The binder covered a patch on DNA polymerase III subunit chi from an unclassified Ferrovum, where a hydrophobic stretch of loop runs between exposed tryptophans and charged residues line the rim. The 72-residue minibinder lay across it mainly with its second and third helices. All structures and binding effects described here were computed, not measured, and may be mistaken.

Target sequence: MTRIDFYTHIQDQNLLAQKLIEKAWQQKKTIWVRAANQAQAEAIDLGLWQLHLTSVIPHCLSDDPLAKEVPIVIDAKGLAPWHYDCLVNLHPEQFDYFARFERLLEIVSTDEQDKQFARLRFQHYRNRGFEIYTHNMSRK

Starting binder: QREIIKEMIKKFRKILEKYKQRLEENKNDPEARKEIFKEYRSELLKFVVEIMKQGGNEEAQKILVSLGKLIQ

The predicted pose of the binder on its target:
């Protein structure tokens, strides 16, 4: 049964994604990141190498030759995932493979269009009876 | 198993020293540092994959924490 956590009012989606990935990695979880586009995927990939000088988080893009060999994969190509512990979602469109995961982490920015798409995804999950938790980050 | 991991860390330390030296030599050149980092992360990823093949994700996590401390 997938647990769903929405993090809302996020100013820097990529930074929060990196921090959530690090937390899940420290808990010994595999992570699949669903990025909105290639530029975002590349930014998150680079940021994870630079997040902490003393932290080595094994990750790569989904099209890397070693992608099947690492526990953390960042995808912008729409590939079917091969890790199912944690899903970090930054893509606006509705999708169905989230139900295969133990946990879905939804990151919603302050952008009005992003919030509108997120409400549609939220309604989709709620209508299917998934357990949803909301964390409003506007209160810093 | 501990002996294999010790030899792997010893091998990687040489790679890390080369990377640190190149970064220092280019401390005022952001584009050069970006390319050096790209090369380093490719080498690091190959090394991490090899460690995970030896001991799996749990053992790899312990080794990677130890490597992080060496990088300091």
């Amino acid at each position: 049964m997938t647990r769903i956590d929405f993090y809302t009012h996020i100013q820097d989606q990529n930074l929060l994604a990196q921090k959530l990935i690090e937390k899940a990695w420290q808990q010994k979880k595999t992570i699949w990141v669903r990025a909105a586009n290639q530029a975002q995927a590349e930014a998150i990939d680079l940021g994870l190498w630079q997040l902490h000088l003393t932290s080595v988080i094994p990750h790569c893009l989904s099209d890397d030759p070693l992608a099947k060999e690492v526990p953390i994969v960042i995808d912008a190509k729409g590939l079917a995932p091969w890790h199912y512990d944690c899903l970090v979602n930054l893509h606006p469109e509705q999708f169905d493979y989230f139900a295969r995961f133990e946990r879905l982490l939804e990151i919603v920015s302050t952008d009005e269009q992003d919030k509108q798409f997120a409400r549609l995804r939220f309604q989709h999950y709620r209508n299917r009876g998934f357990e949803i938790y909301t964390h409003n980050m506007s209160r810093k | 198993q501990r002996e294999i991991i010790k030899e792997m860390i010893k091998k990687f330390r040489k790679i890390l020293e080369k990377y640190k030296q190149r970064l220092e030599e280019n401390k005022n050149d952001p584009e050069a540092r970006k390319e050096i980092f790209k090369e380093y992360r490719s080498e690091l990823l190959k090394f991490v994959v090899e460690i995970m093949k030896q001991g799996g994700n749990e053992e790899a996590q312990k080794i990677l924490v130890s490597l992080g401390k060496l990088i300091q």

The first variant, Met52Leu with Leu64Phe, ranked about level with the starting design, which remained the incumbent. Met52 had rested on the target's Val70 and Pro71, whereas the shorter leucine only grazed Val56 and Pro58. The binder shifted, and Phe64 left the target's Trp25 and Pro58 for Trp49, Ile57 and His59, keeping Val56.

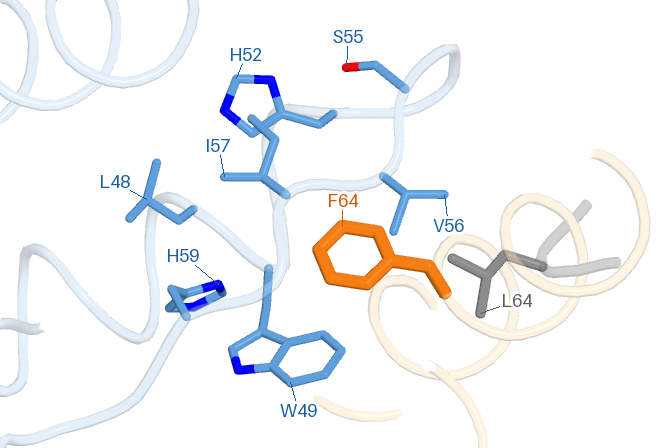
Leu64Phe near target Trp49, Val56 and His59, with the old binder laid onto the new pose, the old side chain gray, the new one orange and target residues blue. The close-ups each come from a single predicted structure, whose polar contacts are dashed; only those that persist from model to model count as bonds in the text.

Phe37Ser with Leu45His ranked lower, and the binder could not be placed reliably. Phe37 had covered the target's Leu46, Trp49 and Gln50, and Leu45 its Cys60 and Leu66. Both mutations put polar groups on greasy surface, so either could have been responsible.

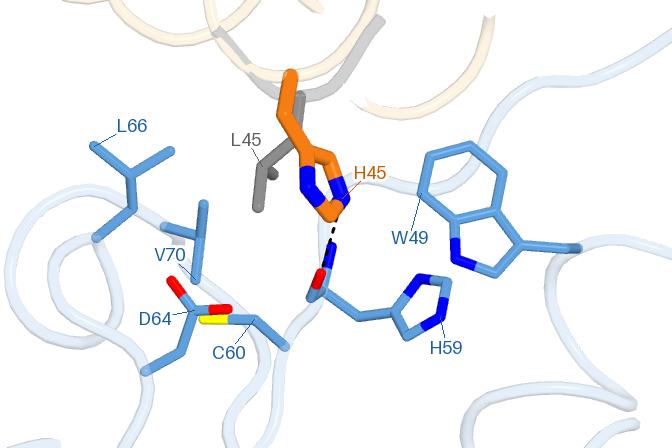
Leu45His beside target Cys60, Asp64 and Leu66.

Arg41Lys with Gly68Arg was predicted to be tolerated, without displacing the incumbent. Lysine kept both the salt bridge to the target's Asp45 and the packing against Trp49, suggesting that either long cation would serve. Arg68, like the glycine, only brushed the target around Thr54.

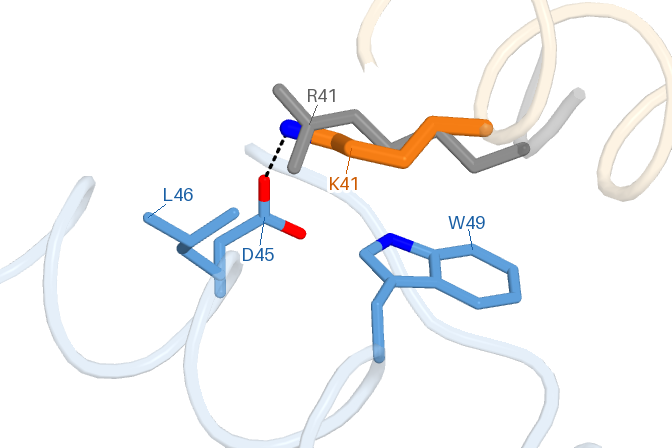
Arg41Lys with target Asp45, Leu46 and Trp49.

With Ser42Arg and Gln61Arg, computed binding went up, and both were carried forward. Ser42 had lacked a steady partner, but arginine reached the target's Asp64 and formed a salt bridge. Arg61 preserved the glutamine's hydrogen bond to the backbone of target Trp25 and its packing on Lys28, while adding a backbone bond to Gln26 and packing on Trp25. Either longer side chain may have supplied the gain.

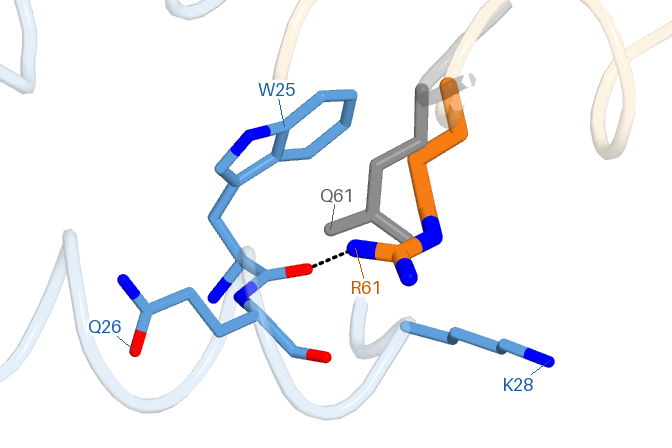
Gln61Arg with target Trp25, Gln26 and Lys28.

Leu44Met left the ranking essentially unchanged and was set aside. Methionine extended from the target's Trp49 to Val56, and small contacts appeared elsewhere, but the binder's Leu64 came away from Trp25, Val56 and Pro58. The gains and losses perhaps cancelled.

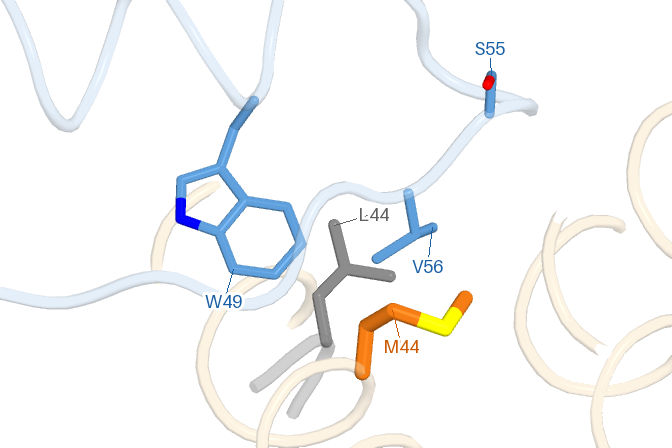
Leu44Met with target Trp49, Ser55 and Val56.

Lys53Arg was superior by the score and joined the incumbent. The lysine had hardly reached the target's Glu69, whereas arginine made a salt bridge with it. Since the charge was the same, the benefit probably came from the reach and broader hydrogen bonding of the guanidinium group.

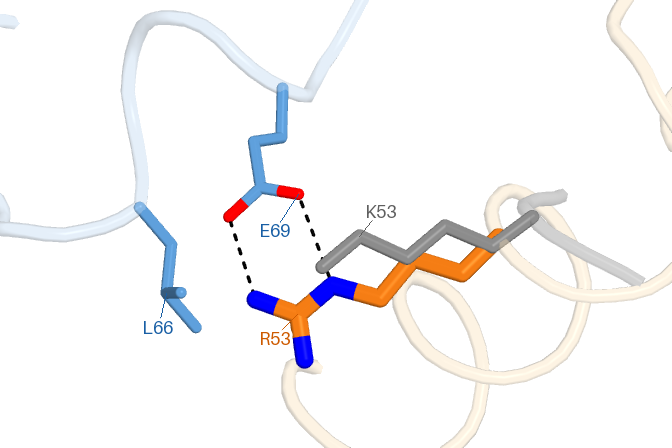
Lys53Arg with target Leu66 and Glu69.

The modelled interface improved with Asn57Asp and Leu64Phe, and both were kept. Position 57 had no lasting target contact before or after. This time Phe64 stayed on the leucine's partners, the target's Trp25, Val56 and Pro58, and its backbone hydrogen-bonded to Ser55 and Val56. An aromatic ring plausibly suited that hydrophobic site, although it had brought no gain alongside Met52Leu and cannot be credited alone.

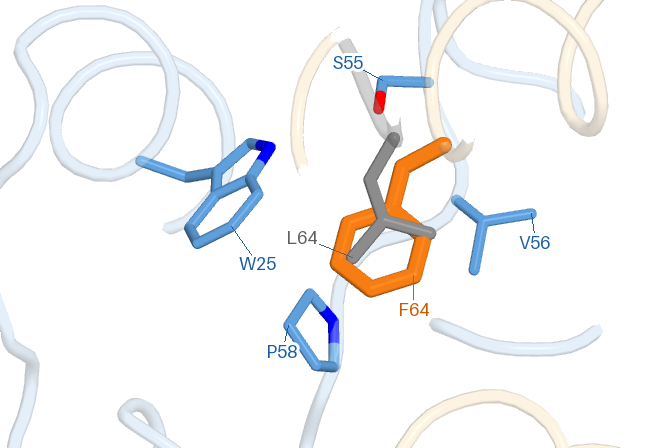
Leu64Phe with target Trp25, Ser55, Val56 and Pro58.

Arg53Ala with Arg61Trp ranked far lower. Alanine gave up the salt bridge to the target's Glu69. Tryptophan still lay against Trp25 and Lys28 but lost the hydrogen bond to the Trp25 backbone, and the bonds from the binder's Phe64 to Val56 and Gln72 to Leu53 also disappeared. New hydrophobic contacts apparently could not replace these polar links.

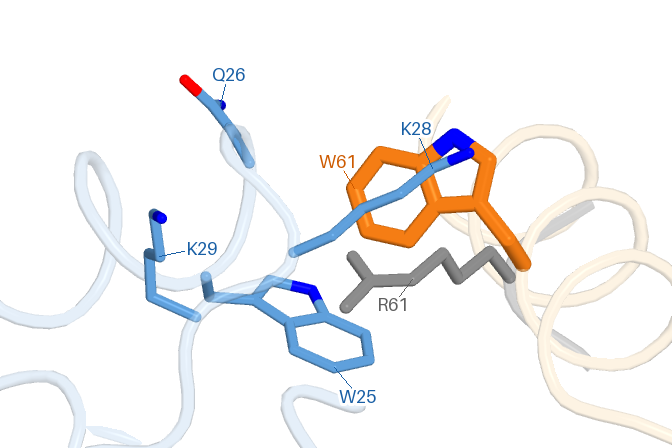
Arg61Trp with target Trp25, Gln26, Lys28 and Lys29.

Arg42Lys with Phe64Trp was predicted to be severely damaging, leaving no dependable binding position. Lysine may have paired less well with the target's Asp64, or the indole may have been too bulky for the site formed by Trp25, Val56 and Pro58.

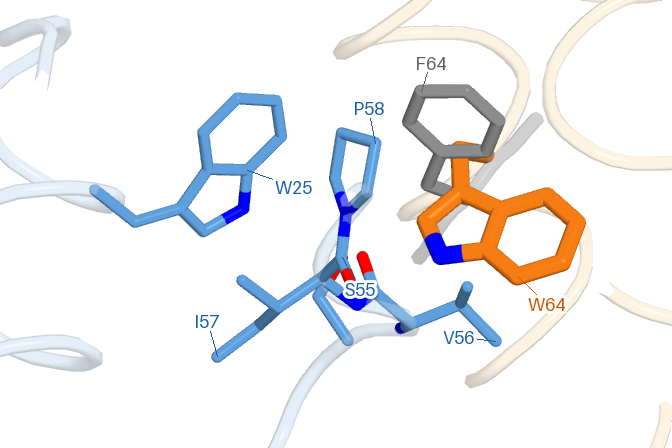
Phe64Trp near target Trp25, Val56 and Pro58, with the variant laid onto the earlier design's pose.

Computed binding fell steeply with Leu45Arg and Phe64Val, and the docking was again uncertain. Arginine brought a charge to where leucine had contacted the target's Trp49, Cys60 and Leu66, while valine was probably too short to fill the phenylalanine's place.

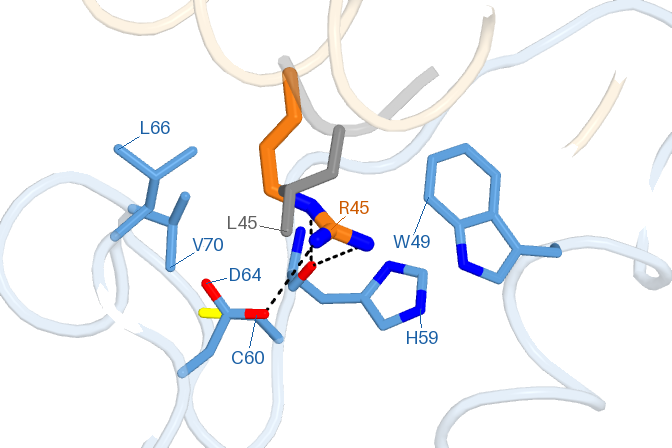
Leu45Arg among target Trp49, Cys60, Asp64 and Leu66.

Paired with Arg61Lys, Leu45Arg was also far inferior by the score, with no settled pose. Lysine might have weakened the hold on the target's Trp25 backbone. However, Phe64 was intact here, which strengthened the suspicion that position 45 needed a nonpolar side chain.

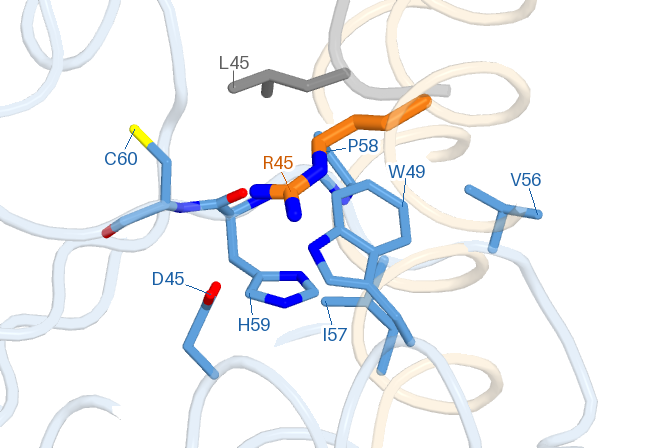
Leu45Arg near target Trp49, Pro58 and Cys60, with the variant laid onto the earlier design's pose.

Gly68Ala made the modelled interface deteriorate sharply. Glycine had skimmed the target's Leu53, Ser55 and Val56; alanine grazed only Thr54, and the backbone hydrogen bonds from the binder's Phe64 to Val56 and Gln72 to Leu53 were lost. The methyl group may have disturbed the helix's close approach to this loop. Arginine had been tolerated here before Phe64 arrived, so any need for glycine seemed to depend on its surroundings.

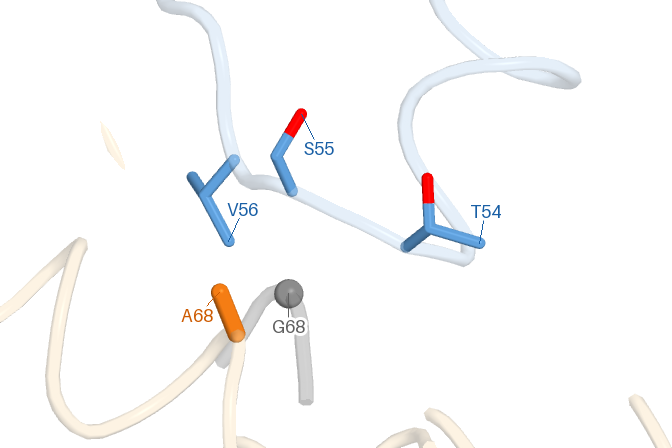
Gly68Ala beside target Thr54, Ser55 and Val56.

Leu45Tyr with Phe64Lys ranked far below the incumbent and yielded no trustworthy pose. Tyrosine brought bulk and a hydroxyl to the leucine's site by target Cys60 and Leu66, and lysine put a charge where the ring had met Trp25, Val56 and Pro58. Either mismatch could have sufficed.

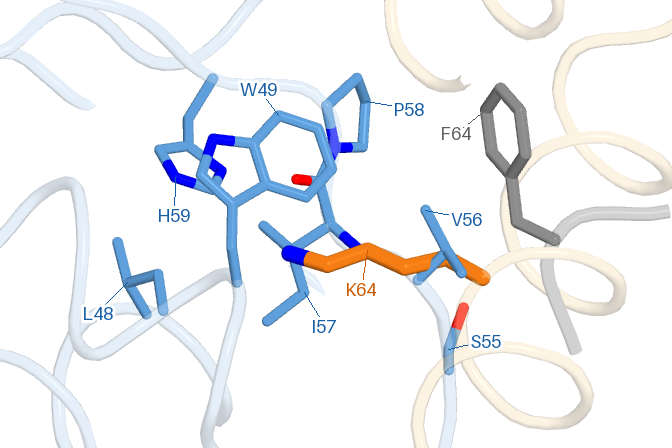
Phe64Lys near target Trp49, Val56 and Pro58, with the variant laid onto the earlier design's pose.

With Val48Ile, computed binding went down. Isoleucine touched more of the target, adding Trp49 and Val56 to Pro58, yet the binder's Phe37 lost Trp49 and Gln50, and Gln72 lost its bond to the Leu53 backbone. The extra carbon probably acted as a wedge.

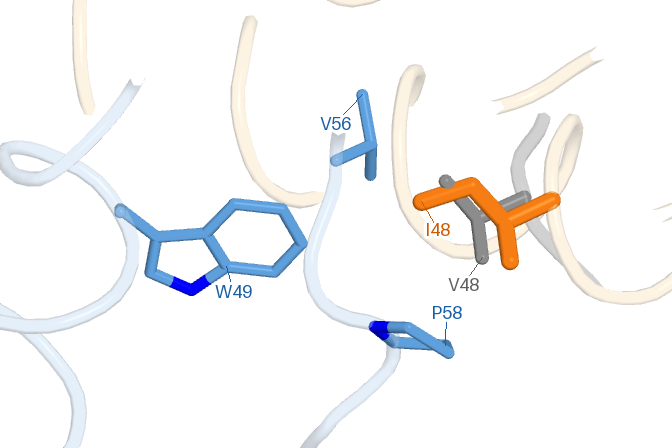
Val48Ile with target Trp49, Val56 and Pro58.

Ile4Phe, Leu44Met and Leu67Met together were predicted to be advantageous and entered the incumbent. Position 4 stayed clear of the target, and Met67 kept the leucine's contact with Val56. Met44 again spanned the target's Trp49 and Val56, now without dislodging residue 64, although Leu45 slipped off Trp49. Leu44Met had been neutral by itself earlier, so the source of the gain was unresolved.

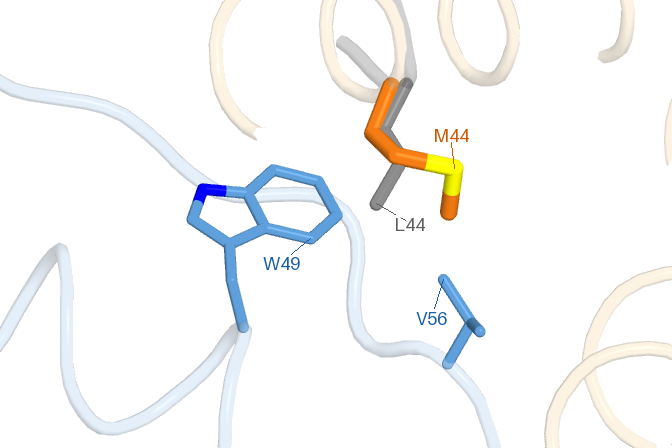
Leu44Met with target Trp49 and Val56.

Glu3Arg with Ile36Leu made no appreciable difference to the ranking and was not kept. Neither position engaged the target in either form.

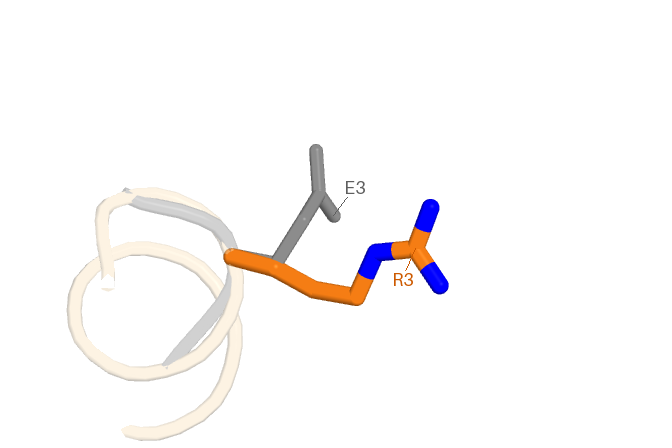
Glu3Arg, with no target residue close enough to be drawn.

The best design therefore carried Ile4Phe, Ser42Arg, Leu44Met, Lys53Arg, Asn57Asp, Gln61Arg, Leu64Phe and Leu67Met. It ranked far above the start, with a confidently predicted interface.

Final binder: QREFIKEMIKKFRKILEKYKQRLEENKNDPEARKEIFKEYRREMLKFVVEIMRQGGDEEARKIFVSMGKLIQ

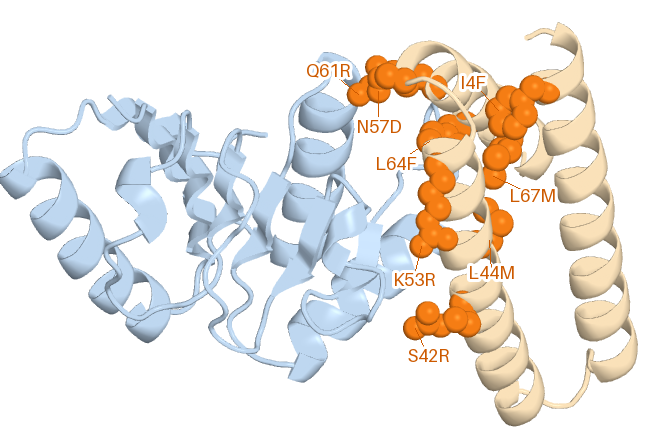
The final complex, with the target pale blue, the binder pale orange and side chains that differ from the start as orange spheres.

Overall, the predictions favored a closely fitted hydrophobic center. The binder's Phe37, Met44 and Val48 surrounded the target's Trp49; Leu45 and Val49 covered Leu66; Met52 lay on Pro58, Val70 and Pro71; and Phe64 and Met67 met Val56, with the ring also reaching Trp25. Around this they favored long cations: arginine or lysine at 41 for the target's Asp45, and arginines at 42 for Asp64, 53 for Glu69 and 61 for the Trp25 backbone. The binder's Glu58 also paired with target Lys28.

The predictions argued against enlarging Val48 or, in the later designs, Gly68, and against losing the hydrogen bonds to the backbone of the target's Leu53 and Val56. Polar or charged residues at 45, and tryptophan, valine or lysine at 64, also looked best avoided, though each was tested only alongside another mutation.